The binder covers a largely acidic patch on a STAS/SEC14 domain-containing protein from Bacillota, where several loops and the chain's C-terminal end lie beside the end of a helix. The binder is a nanobody of 122 residues. All structures and outcomes here come from a structural model, so they are plausible predictions that no experiment has checked.

Target sequence: MEIKDLHGKYFLKVDLERNLVYEKPIGYWTSEDVKRLHNDYVEKIVPLFNGEEWAKLCDLSAYKVSMITEDIQDHVEWGWKNAFTTAATVLDKYDNYRSVIELQMKIAAKDKSFKQEFFYKIENAEKWLKTQGF

Starting nanobody: QVQLQESGGGLVQAGGSLRLSCAASGNITSNYNMGWYRQAPGKEREFVAGISPSDHTVYADSVKGRFTISRDNAKNTVYLQMNSLKPEDTAVYYCAVSSNHKLRREEEYEYWGQGTQVTVSS

Residues are numbered sequentially along each chain, not by an antibody scheme. At the start, the binder's CDR2 meets target E53 through S52 and H56, while CDR3 residues H101 to R105 reach target E17, E52, E53 and their surroundings. Every swap is in the binder, and each candidate is built on the running best and compared with it.

Q: What happens with H101L in CDR3?

A: The candidate underperforms the starting design in silico by a wide margin. Binder H101 hydrogen bonds to target E53 and the backbone of Q132, and rests against E53, G133 and F134. With leucine, the model finds no reliable binding arrangement. Leucine's side chain cannot hydrogen bond, which suggests that hydrophobic bulk alone is insufficient here.

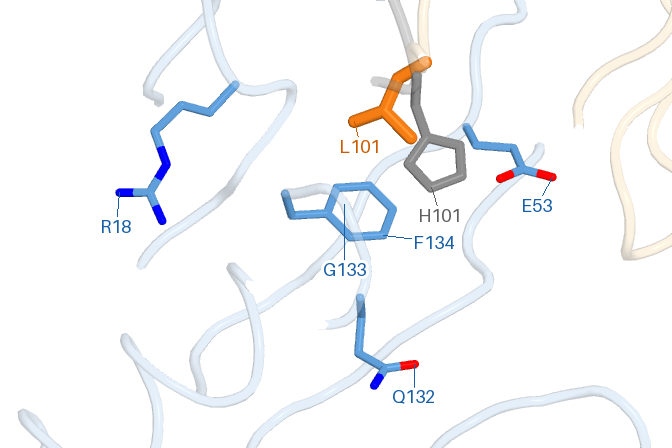
H101L near target E53, Q132, G133 and F134, with the old side chain gray, the new one orange and target residues blue. Dashes in these pictures mark polar contacts in a single prediction; a bond that most other predictions lack is treated as absent in the text.

Q: How does S54L in CDR2 fare?

A: It outperforms the starting design in silico and becomes the running best. Serine only grazes target E53, W80 and T85, whereas leucine settles against W80 and T85. Binder K102 also gains contact with target E17, while binder H56 loses its hydrogen bond to the W80 backbone. Covering the tryptophan with a larger nonpolar group probably outweighs that loss.

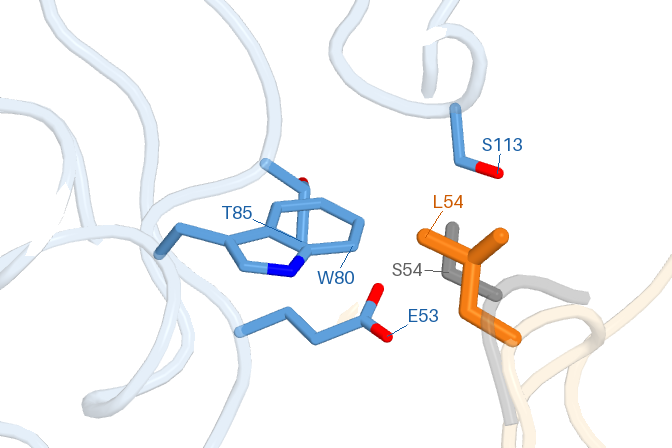
S54L with target E53, W80, T85 and S113.

Q: What about S52N/R105T, one swap in each contacting loop?

A: This pair heavily underperforms in silico. Binder S52 had a hydrogen bond to target E53, and R105 a salt bridge to target E17; the candidate has no dependable pose. Asparagine may crowd the first site, and threonine removes the charge from the second, but their effects cannot be separated.

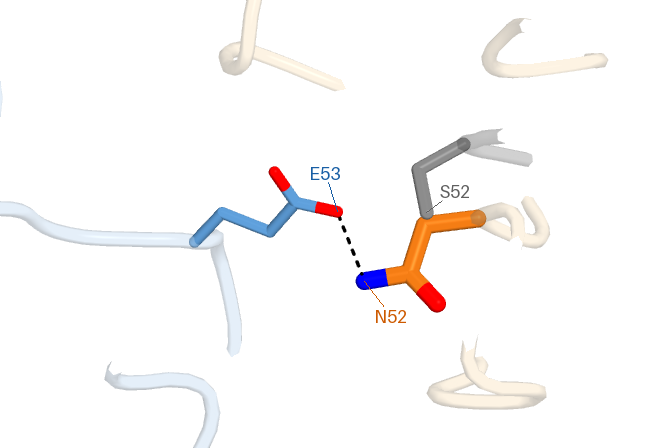
S52N with target E53.

Q: What does R105K do?

A: In silico it outperforms the running best and is carried forward. Lysine keeps the salt bridge to target E17. Elsewhere, binder H101 gains a backbone-to-backbone hydrogen bond with target G133, and binder K102 loses its hydrogen bond to target N19. The smaller charged tip may let CDR3 settle differently while still pairing with the glutamate.

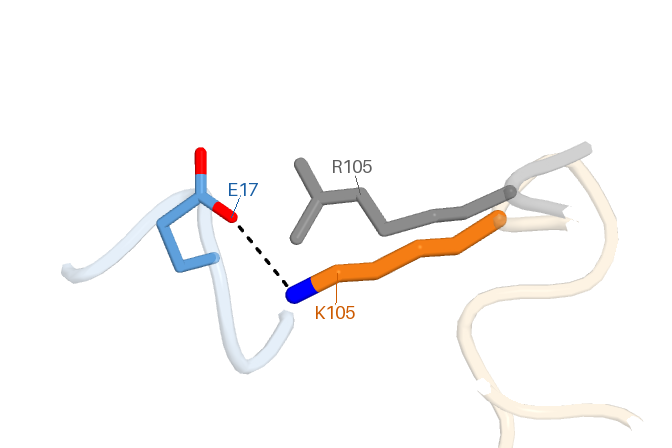
R105K with target E17.

Q: How do the neighbouring CDR2 swaps H56R/T57P fare?

A: Together they outperform the running best in silico, and both are kept. Like histidine, arginine lies against target E53 and A83, but it turns the E53 hydrogen bond into a salt bridge and restores the bond to the W80 backbone. Binder K102 loses its packing against target N19. Neither threonine nor proline at 57 holds a lasting target contact. Arginine offers the more visible explanation, although proline could help by stiffening the loop.

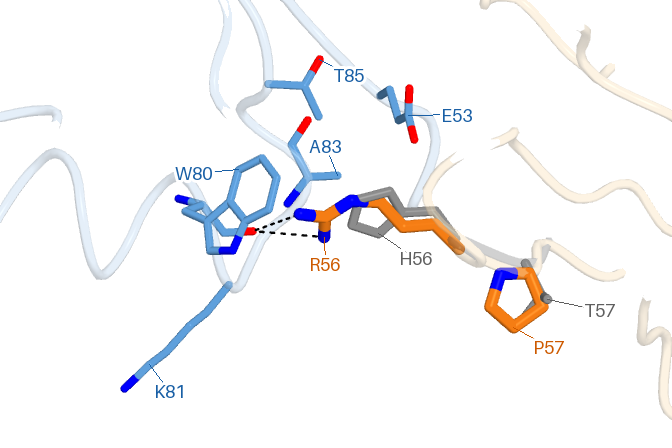
H56R/T57P with target E53, W80, K81, A83 and T85.

Q: What comes of N100S/E108K in CDR3?

A: The candidate performs on a par with the running best in silico and is not kept. Serine, like asparagine, merely brushes target G133, and K108 skims target E17 where glutamate had no stable contact. Binder H101 gains a hydrogen bond from its backbone to target N19, while binder V58 loses contact with target E52. Added positive charge seems to bring little without a firm partner.

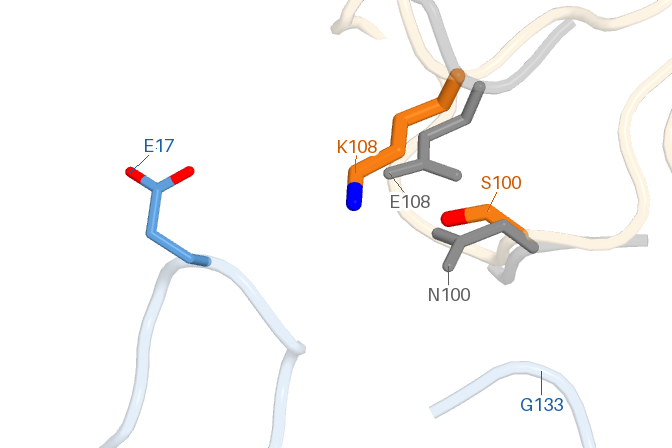
N100S/E108K with target E17 and G133.

Q: What is the effect of E107S in CDR3?

A: It makes no appreciable difference in silico, so the running best stands. Neither residue engages the target steadily, which probably explains why removing this negative charge matters little.

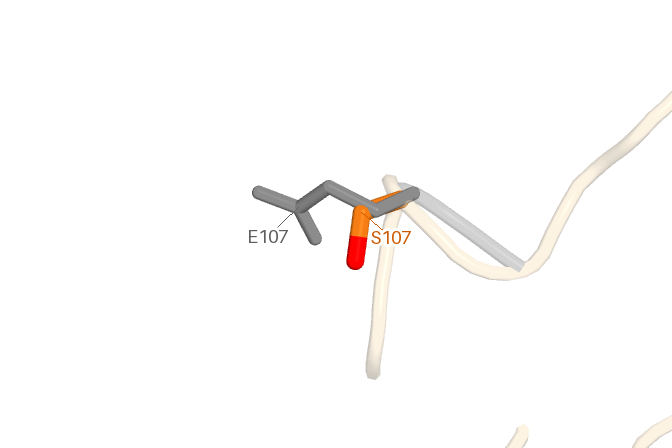
E107S, with no target residue close enough to draw.

Q: And E110D, further along CDR3?

A: This swap underperforms in silico. Neither acid has a lasting target contact, but the interface shifts: binder V58 leaves target E52, and binder H101 loses its backbone bond with target G133 while gaining one to N19. The shorter side chain may act indirectly, through the loop's shape.

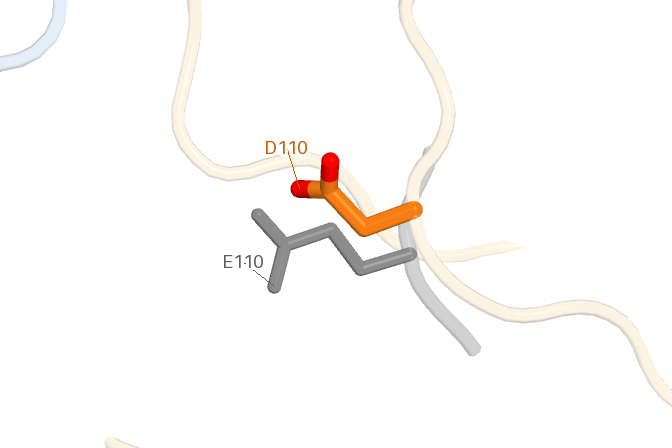
E110D, with no target residue close enough to draw.

Q: What happens with the CDR3 pair S98T/E110D?

A: In silico it comes out level with the running best, which stays. Neither position contacts the target consistently, before or after, and binder K102 gains packing against target N19. Threonine may offset the cost of E110D, but the contacts do not establish how.

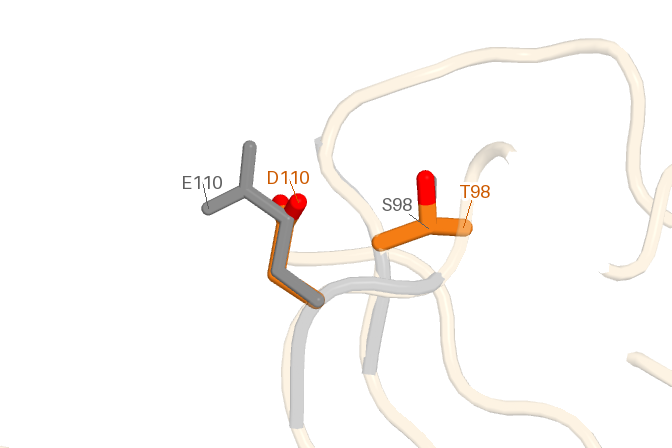
S98T/E110D, with no target residue close enough to draw.

Q: How does S52H/R56I in CDR2 fare?

A: It underperforms severely in silico. Both original residues engage target E53, serine by a hydrogen bond and arginine by a salt bridge, and the model cannot place the new candidate with confidence. Histidine adds bulk and isoleucine removes a charge, so either or both could be responsible.

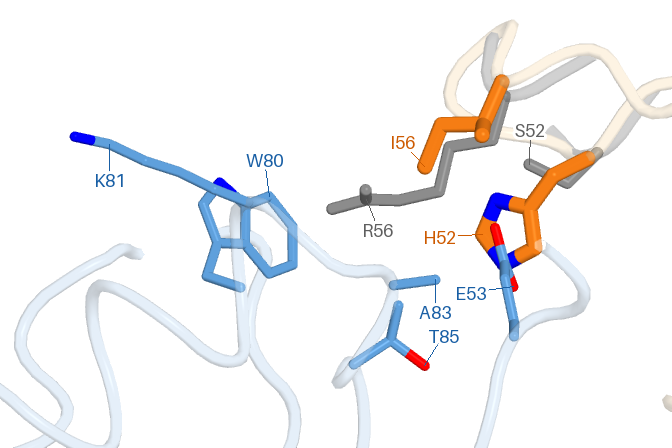
S52H/R56I laid onto the earlier design's pose, with target E53, W80, K81, A83 and T85.

Q: What follows from L103I in CDR3?

A: The candidate underperforms the running best in silico. Isoleucine preserves both the backbone hydrogen bond to target E52 and the packing against it. However, E52 loses its salt bridge with binder R104 and its contact with binder V58, while binder K102 gains packing on target N19. Branching next to the backbone may disturb how the neighbours gather around E52.

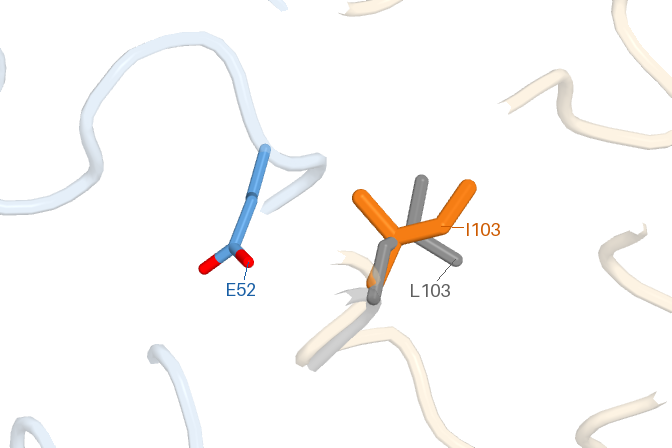
L103I with target E52.

Q: What does R56F do?

A: Phenylalanine underperforms arginine in silico. The ring lies against target E53, A83 and T85, and binder S52 gains packing on E53. Yet the salt bridge to E53 and the bond to the W80 backbone disappear, as does binder H101's hydrogen bond to E53. Extra packing apparently cannot replace those polar links.

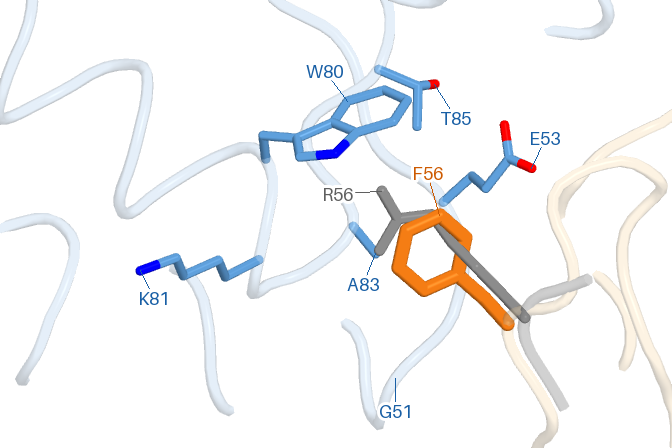
R56F with target G51, E53, W80, K81, A83 and T85.

Q: What about V58S in CDR2?

A: The result is a candidate that greatly underperforms in silico. Valine rests against target E52, whereas serine only brushes target N50. Binder R104 also loses its salt bridge to E52, and binder K102 gains contact with target N19. Valine may help position the glutamate for CDR3, though its contact alone cannot explain the drop, since N100S/E108K loses it without penalty.

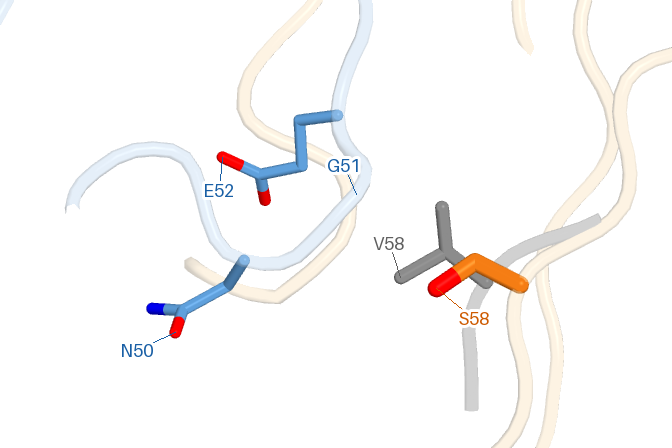
V58S with target N50, G51 and E52.

Q: How does S98T/E107S turn out?

A: It roughly matches the running best in silico and is set aside. Neither position has a steady target contact, before or after. Since E107S alone is also neutral, S98T appears to add little here.

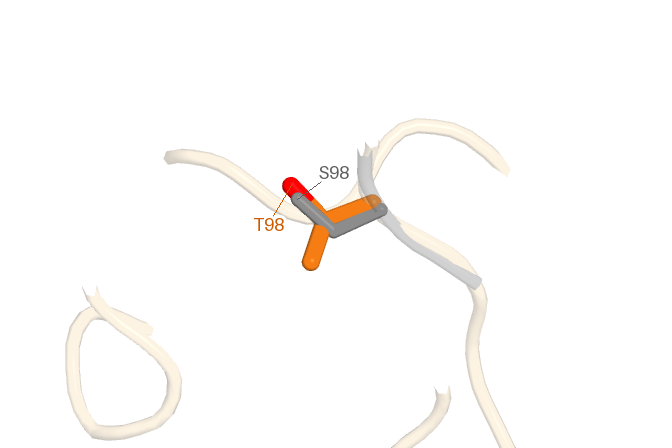
S98T, with no target residue close enough to draw.

Q: What happens with S52K?

A: Lysine underperforms serine in silico by a long way. Serine's hydrogen bond to target E53 gives way to a candidate with no trustworthy pose, even though lysine could in principle pair with a glutamate. All the larger residues tried at 52 accompany this outcome, suggesting tight space, although only lysine is tested alone.

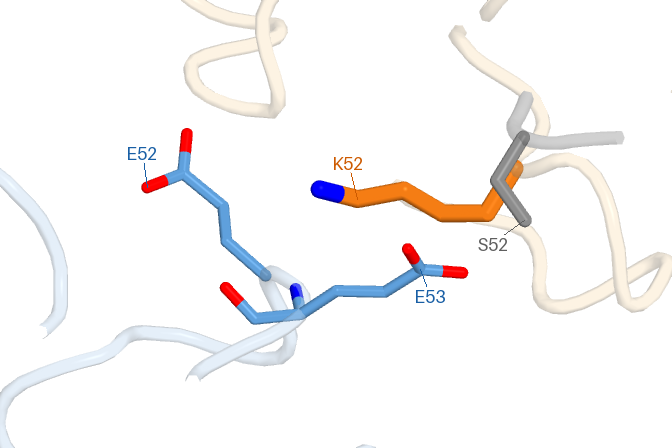
S52K with target E52 and E53.

Q: What comes of R56V?

A: In silico, this candidate drastically underperforms the running best. Valine retains only the packing against target E53, giving up the salt bridge, the contact with A83 and the bond to the W80 backbone. Binder S52 gains packing on E53. Valine probably fares worse than phenylalanine because it sacrifices reach as well as polarity.

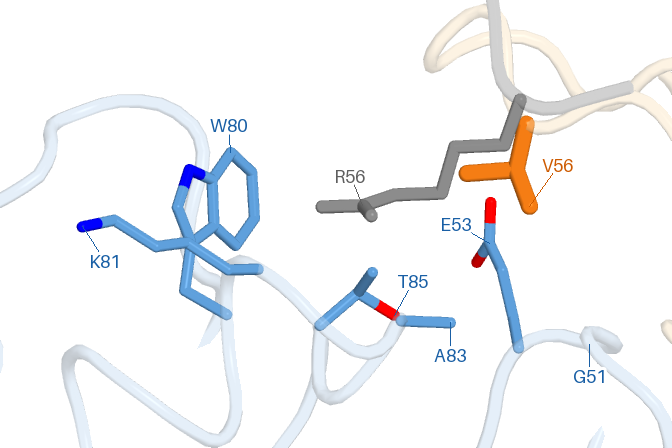
R56V with target G51, E53, W80, K81, A83 and T85.

Q: What is the effect of N100D?

A: It underperforms in silico. Aspartate, like asparagine, only grazes target G133, so the contacts offer no explanation. A new negative charge may be unwelcome near this acidic surface.

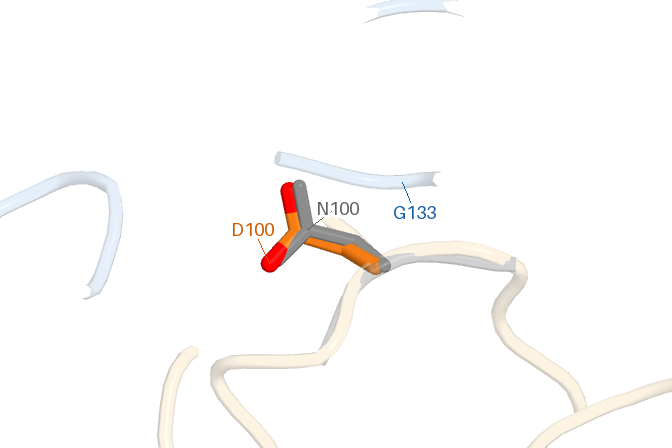
N100D with target G133.

Q: What is the effect of N100K?

A: The candidate is about even with the running best in silico and is not adopted. Lysine lies against target G133 more fully than asparagine does, but binder H101 loses its backbone hydrogen bond with that glycine. The two changes may cancel.

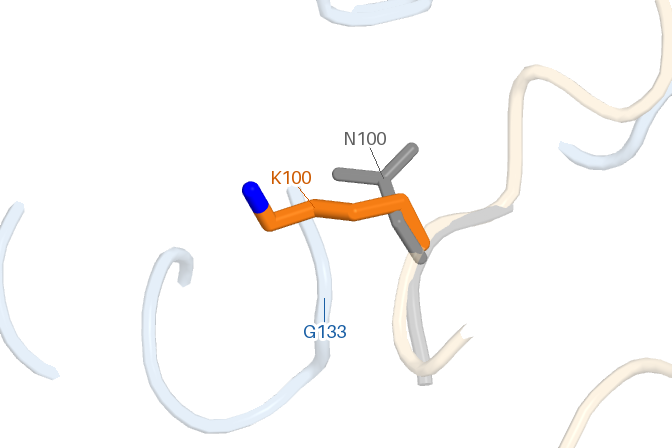
N100K with target G133.

The best design overall carries S54L/H56R/T57P/R105K. It far outperforms the starting nanobody in silico, and its interface is predicted with confidence.

Final sequence: QVQLQESGGGLVQAGGSLRLSCAASGNITSNYNMGWYRQAPGKEREFVAGISPLDRPVYADSVKGRFTISRDNAKNTVYLQMNSLKPEDTAVYYCAVSSNHKLRKEEEYEYWGQGTQVTVSS

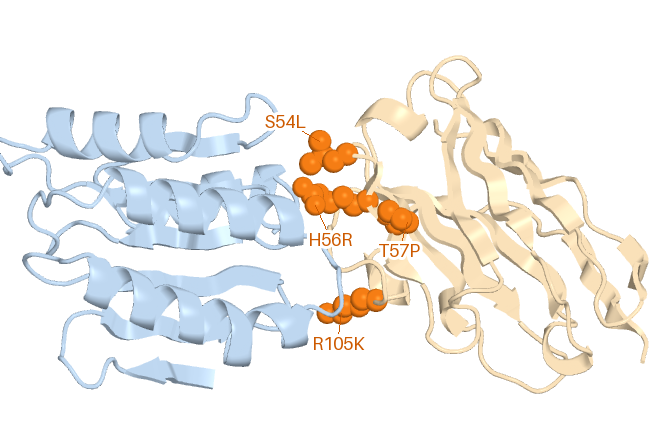
The final complex, with the target pale blue, the binder pale orange and side chains that differ from the start as orange spheres.

The predictions favor a binder that surrounds the target's glutamates with well-placed polar and positive groups. Target E53 is best served by a small serine at binder position 52, a long, charged arginine at 56 and a histidine at 101, which also reaches target Q132, G133 and F134. Target E52 pairs with binder K102 and R104, with V58 and L103 packed against it. At binder position 105, lysine is preferred to arginine opposite target E17, and at 54, leucine supplies nonpolar cover for target W80 and T85.

The predictions argue against larger residues at binder position 52, nonpolar replacements at 56 or 101, serine at 58, isoleucine at 103 and a negative charge at 100. Swaps at 98, 107 and 108, which have little or no target contact, bring no modelled gain, and shortening E110 on its own carries a predicted cost despite its lack of steady contact.